Mutational analysis of a minibinder against a cupin domain protein

The target was a cupin domain protein from Acidithrix.

Target sequence: MKIVELGETFPIRPERYSGDVAIQALRVSPNPADGDILHVQYEPNCVTNWHRHPGGQFIYILSESAIIGVEGEEPTHVKKGSLVVVTPGERHWHGATVNDPAEILTFTFGITKWEDASITK

Starting binder sequence: NKEENYKEMKKLKARYIYNGDGDDEEIIKLYQEYVESYENGDDFEKIDKLYKKLKKLLEEALEQ

Predicted complex (target, then binder):
Amino acid sequence: MKIVELGETFPIRPERYSGDVAIQALRVSPNPADGDILHVQYEPNCVTNWHRHPGGQFIYILSESAIIGVEGEEPTHVKKGSLVVVTPGERHWHGATVNDPAEILTFTFGITKWEDASITK
Amino acid sequence: NKEENYKEMKKLKARYIYNGDGDDEEIIKLYQEYVESYENGDDFEKIDKLYKKLKKLLEEALEQ
Repeated sequence: MKIVELGETFPIRPERYSGDVAIQALRVSPNPADGDILHVQYEPNCVTNWHRHPGGQFIYILSESAIIGVEGEEPTHVKKGSLVVVTPGERHWHGATVNDPAEILTFTFGITKWEDASITK
Repeated sequence: NKEENYKEMKKLKARYIYNGDGDDEEIIKLYQEYVESYENGDDFEKIDKLYKKLKKLLEEALEQ
């Protein structure tokens, strides 16, 4: 058994986000099939650019609210205790609503493939 | 020492998870080999060779 505490935040690539985000790794796996676990905190109105996960992703919502977008659909507001299932290769984005911060756990399979495209451009 | 290198490699891999851009088959395979070699207690020369190669690949990936 291993207990992992939240560690230091790592530098991010700010061009991939519309605002401030803090990310800590809780699990770094040698096998992509076993997944990586990140703790992510978004400041209000901060969202990611469009991106994809080669093996998909699970997103568990820790904050009262968060917002998720999938290509071709209207953005979805999600609340504490929701589990979001992103299928392999599905183009999506996520983050905080305009007025509230967001906090999530992600279970990500493979290294994220990012676009330069923000959700508004 | 190999313990410090292992801690640094885990941090570097975590940065690759955050700041990389898509899967790299060579990095994936080499990281698995490095971790396995370290945990099995292989020769320092083998572990160090894997560490140096893997560090170079990860640093190159993170510069882009």

All structures and binding outcomes described here were predicted computationally, not measured.

The first variant was R15→Y/N19→V, in the binder's first helix. R15 had grazed target F10, while N19 had hydrogen-bonded to the backbone of target P11 and, through its own backbone, to target R13 and R16. The predicted effect on binding, judged against the starting sequence, was a reduction. No reliable complex emerged, so neither mutation could be singled out.

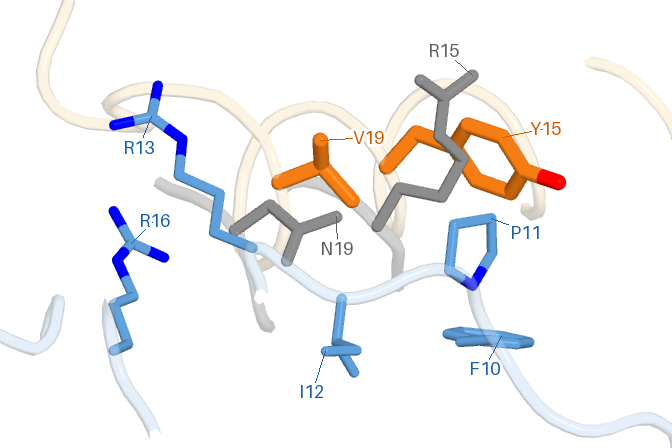
Binder mutations R15→Y and N19→V near target F10, P11, R13 and R16, with old side chains gray, new ones orange and target residues blue. The close-ups each come from a single predicted structure, whose polar contacts are dashed; the text follows the consensus of the predictions, so the two can differ.

In Y18→F/G22→M, the original tyrosine had rested against target F10, I23 and L38, and the loop glycine had formed a backbone hydrogen bond with target T112. The variant was predicted to perform worse than the parent sequence. Its placement was uncertain; losing either the hydroxyl or glycine's flexibility may have mattered.

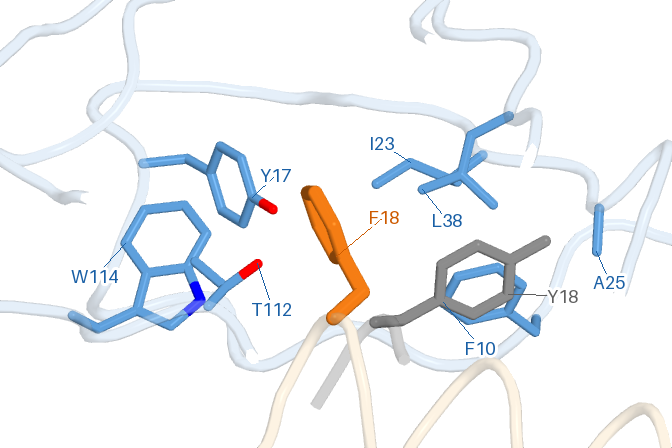
Y18→F near target F10, I23 and L38.

I17→R/Y18→H/I28→L replaced three hydrophobic contacts: I17 with target V28, D36 and I111, Y18 with target F10, I23 and L38, and I28, in the second helix, with target P32. The variant showed better predicted binding and became the parent sequence. R17 formed a salt bridge with target D36 and hydrogen bonds to the backbone of target D34, T108 and T112. H18 kept the tyrosine's packing and added hydrogen bonds to target Y17 and W114, while L28 also reached target I111. Pairing the acidic target residue with a positive charge plausibly helped, although no mutation was isolated.

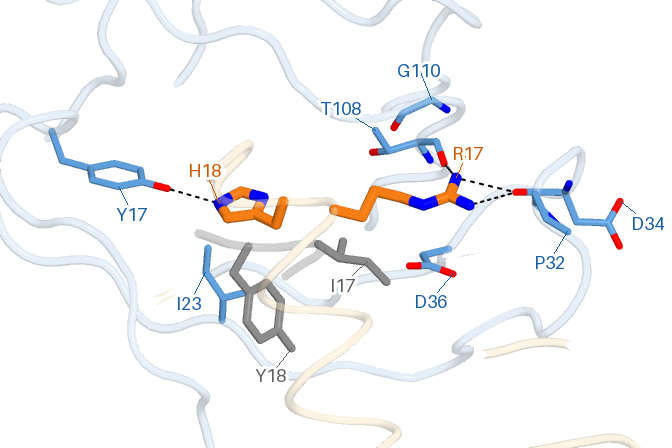
I17→R and Y18→H near target Y17, I23, D34, D36 and T108.

K10→M changed a first-helix lysine that lay against target V28. The modelled effect on binding, relative to the parent sequence, was a reduction. Methionine kept that contact, and binder R17 shifted slightly among its partners, but neither observation clearly explained the loss.

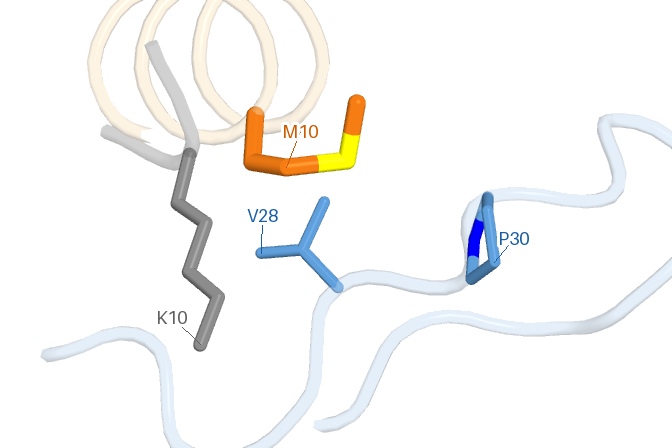
K10→M near target V28 and P30.

In R15→Y/Q32→A, the arginine had lain against target F10 and P11, and the second-helix glutamine against target P30 and P32. The variant was predicted to perform far worse than the parent sequence. It could not be docked with confidence, leaving the cause unresolved.

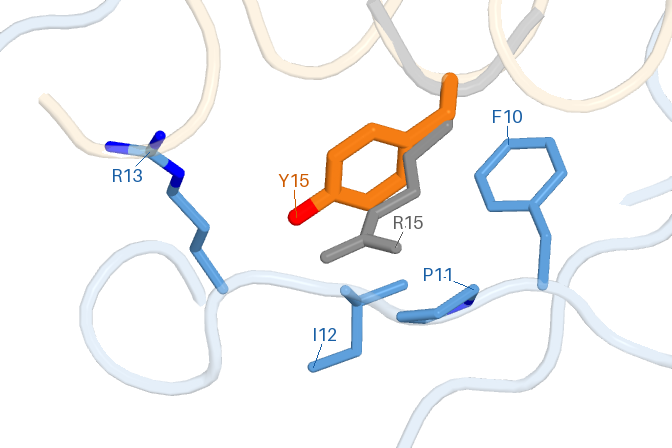
R15→Y near target F10, P11, I12 and R13.

A14→S/R17→K altered an alanine in light contact with target F10, A25, V28 and D36, and the arginine paired with target D36. The variant showed poorer predicted binding. S14 hydrogen-bonded to target D36, while K17 stayed beside that residue but lacked the salt bridge and the bond to target D34. Lysine may have been an incomplete substitute for arginine's branched set of hydrogen-bond donors, though serine could also have contributed.

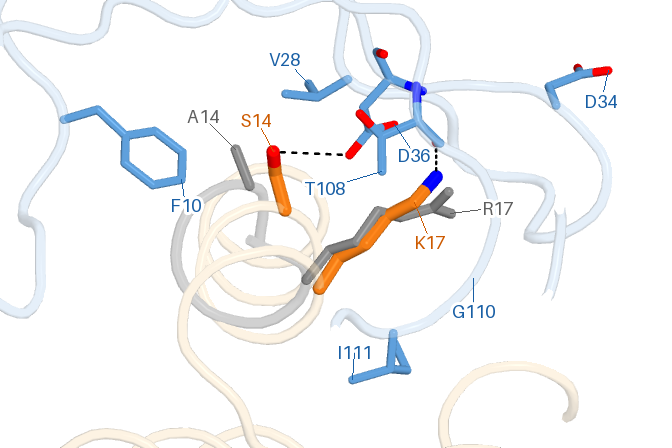
A14→S and R17→K near target V28, D34, D36 and T108.

R17→Y/L62→I replaced the same arginine and a third-helix leucine whose backbone had hydrogen-bonded to target R13. The computed effect on binding was a reduction. I62 preserved its bond, whereas binder Y17 lay against target G110 and I111 without the salt bridge or the bonds to target D34 and T108. Those lost polar contacts were the likelier cause.

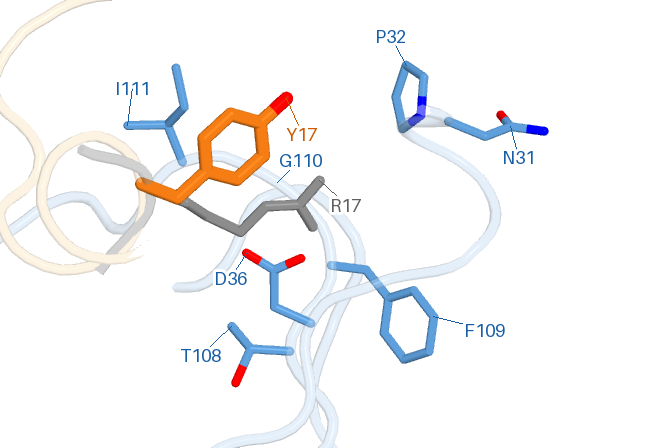
R17→Y near target D36, T108, G110 and I111.

R17→Q/H18→Y exchanged the arginine at target D36 and the histidine that had contacted target F10, Y17, I23 and L38. Against the target, the variant was predicted to perform far worse than the parent sequence. No dependable binding mode was found. Glutamine could not supply a salt bridge, but the restored tyrosine's share was unknown.

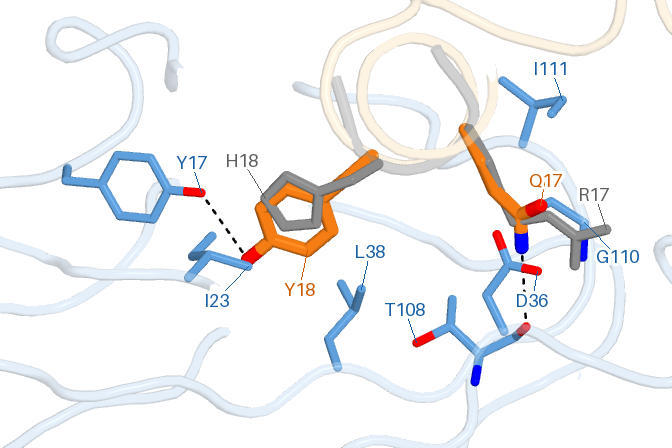
R17→Q and H18→Y near target Y17, I23, D36 and L38.

A14→K/Y16→G/Y31→E/L62→F spanned all three helices. A14 had sat close to target F10 and V28, Y16 against target I111, Y31 against target V28 and P30, and L62 had bonded to target R13. The variant showed far poorer predicted binding, with no trustworthy complex. Crowding at binder position 14, a helix-weakening glycine and lost aromatic packing were all possible causes.

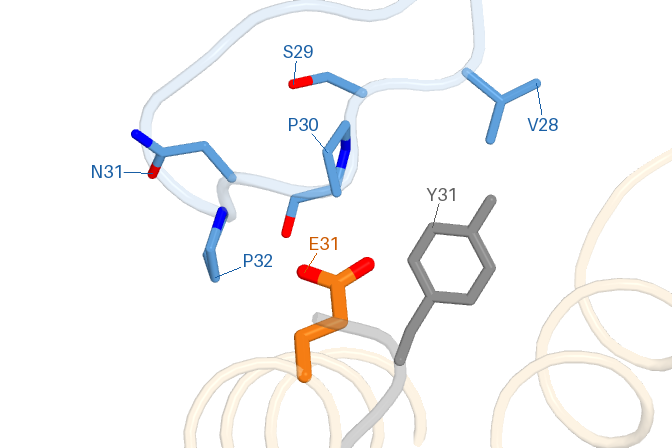
Y31→E, laid onto the earlier design's pose, near target V28, P30 and P32.

In R15→Y/N19→V/Q32→A, the original residues had contacted target F10 and P11, target R16, and target P30 and P32, respectively. The predicted effect on binding was a reduction. Y15 kept the arginine's partners, V19 added contact with target R13, and A32 reached only target P30. Binder D21 lost contact with target R13, but these modest changes offered no clear explanation.

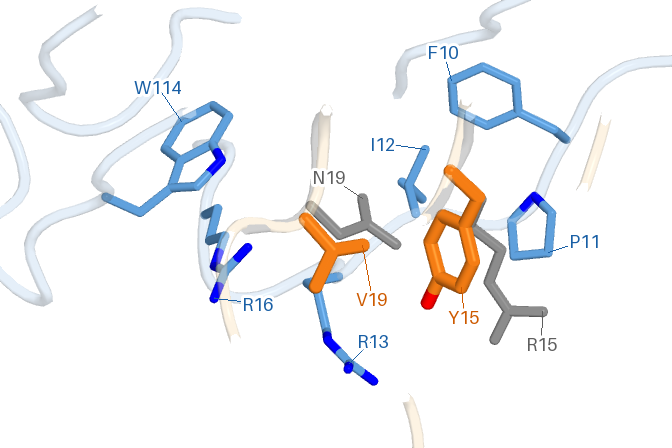
R15→Y and N19→V near target F10, P11, R13 and R16.

K11→R/Q32→A changed a first-helix lysine salt-bridged to target E8 and the glutamine lying across target P30 and P32. The variant was predicted to perform better than the parent sequence and replaced it. R11 kept the salt bridge and also packed against target E8, A32 retained target P30, and binder H18 gained packing with target W114. Arginine's broader charged group may have suited the glutamate, although the helix-favoring alanine could have shared the credit.

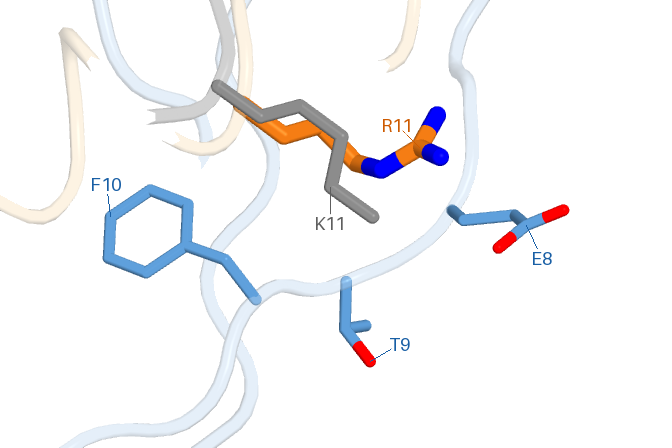
K11→R near target E8, T9 and F10.

D21→G removed an aspartate, in the loop after the first helix, that had formed a salt bridge with target R13. The variant showed better predicted binding and was carried forward. Glycine only brushed target I111, but binder R17 moved from target D34 and T108 toward target S29 and P32, keeping its salt bridge. A more flexible turn may have allowed a fit worth more than the lost charge pair.

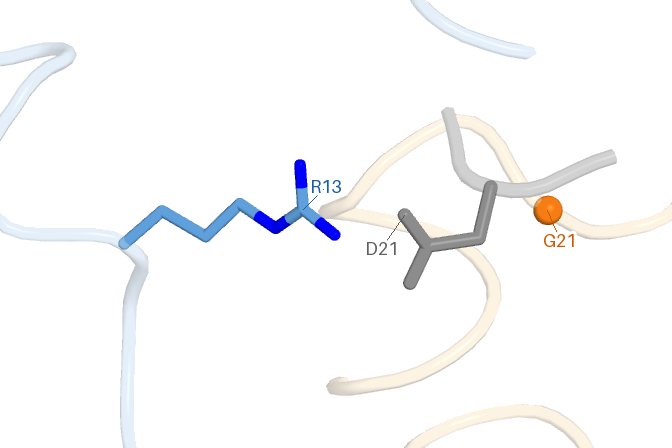
D21→G near target R13.

R15→Y was next made alone, replacing the arginine against target F10 and P11. The modelled effect on binding, judged against the parent sequence, was a reduction. Tyrosine touched the same residues, so the contacts did not account for the result.

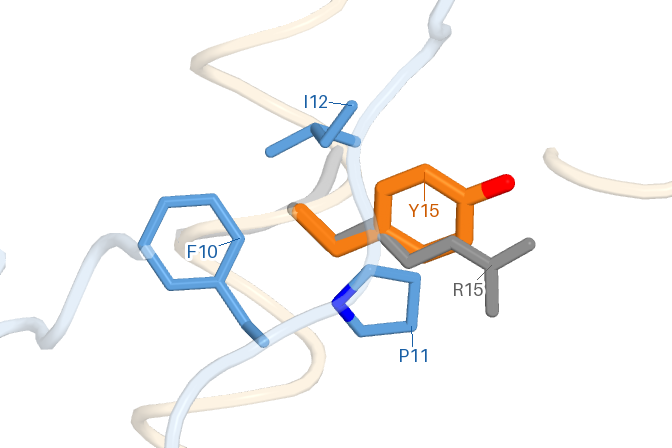
R15→Y near target F10, P11 and I12.

In K13→D/D23→I/Y31→W/E39→R, K13 had contacted target V28, loop residue D23 had skimmed target I111, Y31 had covered target V28 and P30, and second-helix E39 had paired with target K2. The variant was predicted to perform far worse than the parent sequence. Its position on the target was unresolved. The charge reversals could have introduced repulsion from target D36 and K2, and tryptophan may have been too bulky.

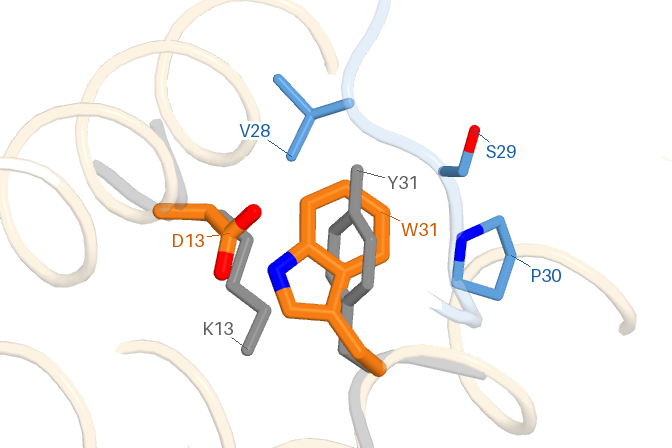
Y31→W and K13→D, laid onto the earlier design's pose, near target V28, S29 and P30.

K13→W/R15→I/H18→L/G22→W replaced residues that had touched, in order, target V28, target F10 and P11, target F10, Y17 and I23, and, lightly, target I111. The variant showed far poorer predicted binding, without a credible complex. The tryptophans may have crowded the interface, and leucine lacked histidine's side-chain hydrogen bonding.

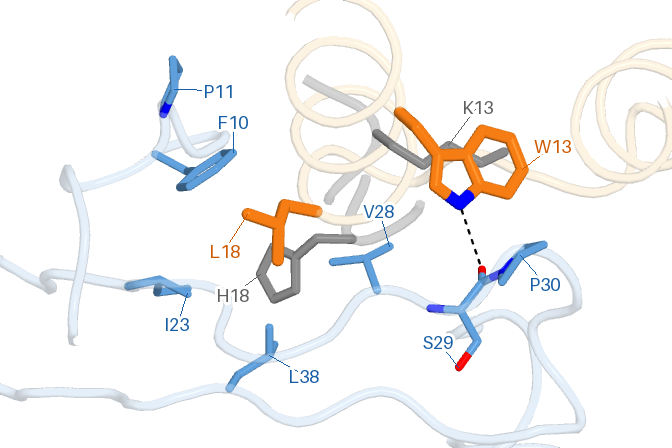
H18→L and K13→W near target F10, I23, V28 and L38.

In R15→K/R17→K/G22→K/E39→R, R15 had contacted target F10 and P11, R17 had been salt-bridged to target D36, G22 had lain near target I111, and E39 had paired with target K2. The computed effect on binding was a large reduction. K15 lost target F10, R39 found no stable partner, and binder R11 lost its salt bridge with target E8. K17 still paired with target D36 but lost the contacts with target S29 and P32, suggesting that positive charge alone did not reproduce arginine's role.

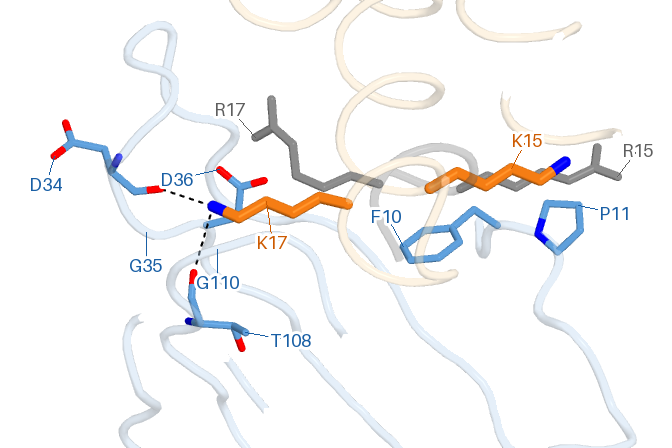
R15→K and R17→K near target F10, P11, D34 and D36.

N19→V alone replaced the asparagine that had rested on target R13 and bonded through its backbone to target R16. The variant was predicted to perform worse than the parent sequence. Valine kept both contacts, but binder Y31 lost its hydrogen bond to target V28, and binder V35 its contact with target P30. A looser second helix in this setting may have been responsible.

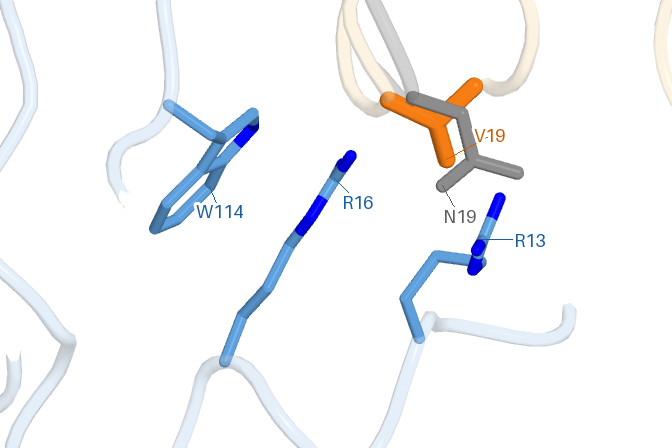
N19→V near target R13, R16 and W114.

K10→M/K13→T/N19→V/G20→D changed both lysines against target V28, the asparagine beside target R13 and R16, and a glycine loosely touching target R16, I111 and T112. The variant showed better predicted binding and became the parent sequence. M10 spread across target A25, L26 and V28, T13 kept target V28, V19 nestled against target F10, I12 and R13, and D20 formed a salt bridge with target R13. Binder H18 moved away from target F10, Y17 and I23. Because K10→M and N19→V had each been unfavorable alone, their wider hydrophobic contacts probably depended on the accompanying changes.

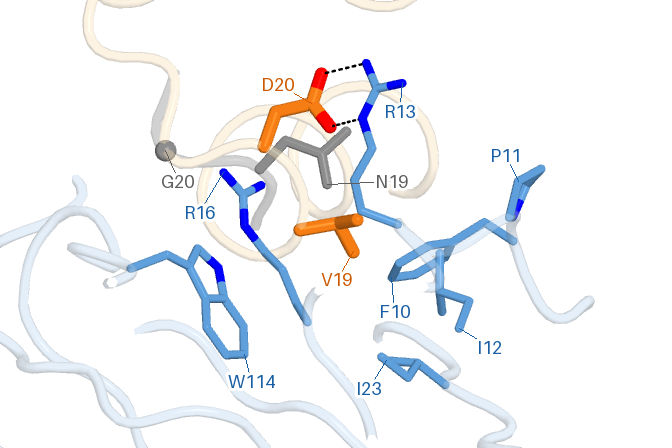
N19→V and G20→D near target F10, I12, R13 and R16.

In R15→Y/V19→G/D20→I/K29→D, R15 had contacted target F10 and P11, V19 target F10, I12 and R13, and D20 had paired with target R13; second-helix K29 had no persistent partner. The predicted effect on binding was about neutral, and the parent sequence was retained. Y15 extended to target I12 and R13, G19 kept only backbone bonds, I20 lay against target R13, and D29 made no lasting contact. Tyrosine may have compensated for the packing that valine had supplied.

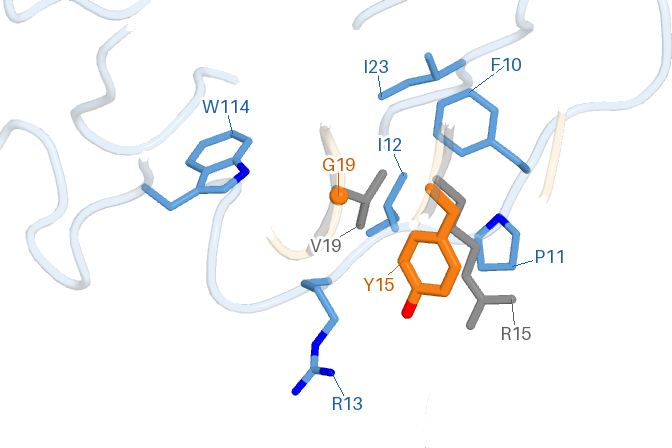
R15→Y and V19→G near target F10, P11, I12 and R13.

The best design overall was therefore the K10→M/K13→T/N19→V/G20→D variant, which also inherited I17→R/Y18→H/I28→L, K11→R/Q32→A and D21→G. It was predicted to bind far better than the starting sequence, with a confidently modelled interface.

Final binder sequence: NKEENYKEMMRLTARYRHVDGGDDEEILKLYAEYVESYENGDDFEKIDKLYKKLKKLLEEALEQ

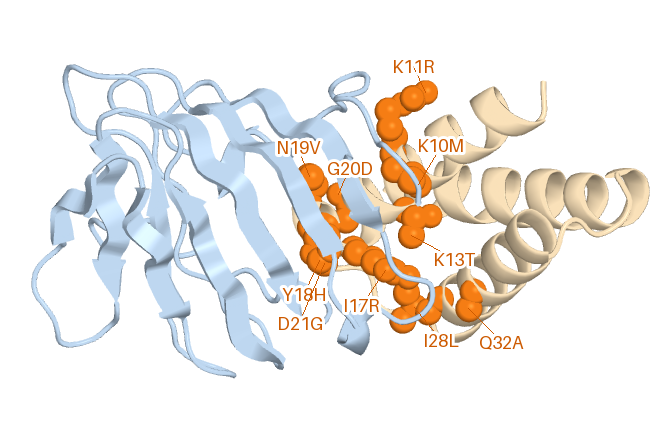
The final complex, with the target pale blue, the binder pale orange and side chains that differ from the start shown as orange spheres.

Overall, the predictions favored an interface carried by the binder's first helix. At its center, arginine at position 17 paired with target D36 and bonded to the target backbone, and histidine at 18 ended up hydrogen-bonded to target D36 and T112. Every variant replacing either residue fared worse, though always alongside other mutations. Around them, the preferred design placed methionine at 10 on target A25, L26 and V28, small residues at 13 and 14, and valine at 19 on target F10 and I12; the methionine and valine were favorable only in combination with other changes. Complementary charges lined the edges, with binder R11, D20, D23 and E39 facing target E8, R13, K113 and K2, respectively. From the second helix, binder Y31, A32 and V35 covered target P30, and binder L28 met target I111.

The predictions also favored glycine at binder position 21 and arginine at 15, where tyrosine was at best tolerated. They argued, mostly from combined mutations, against larger side chains at 14 and 22, tryptophan at 13 or 31, charge reversal at 13 or 39, and lysine as a stand-in for arginine at 17.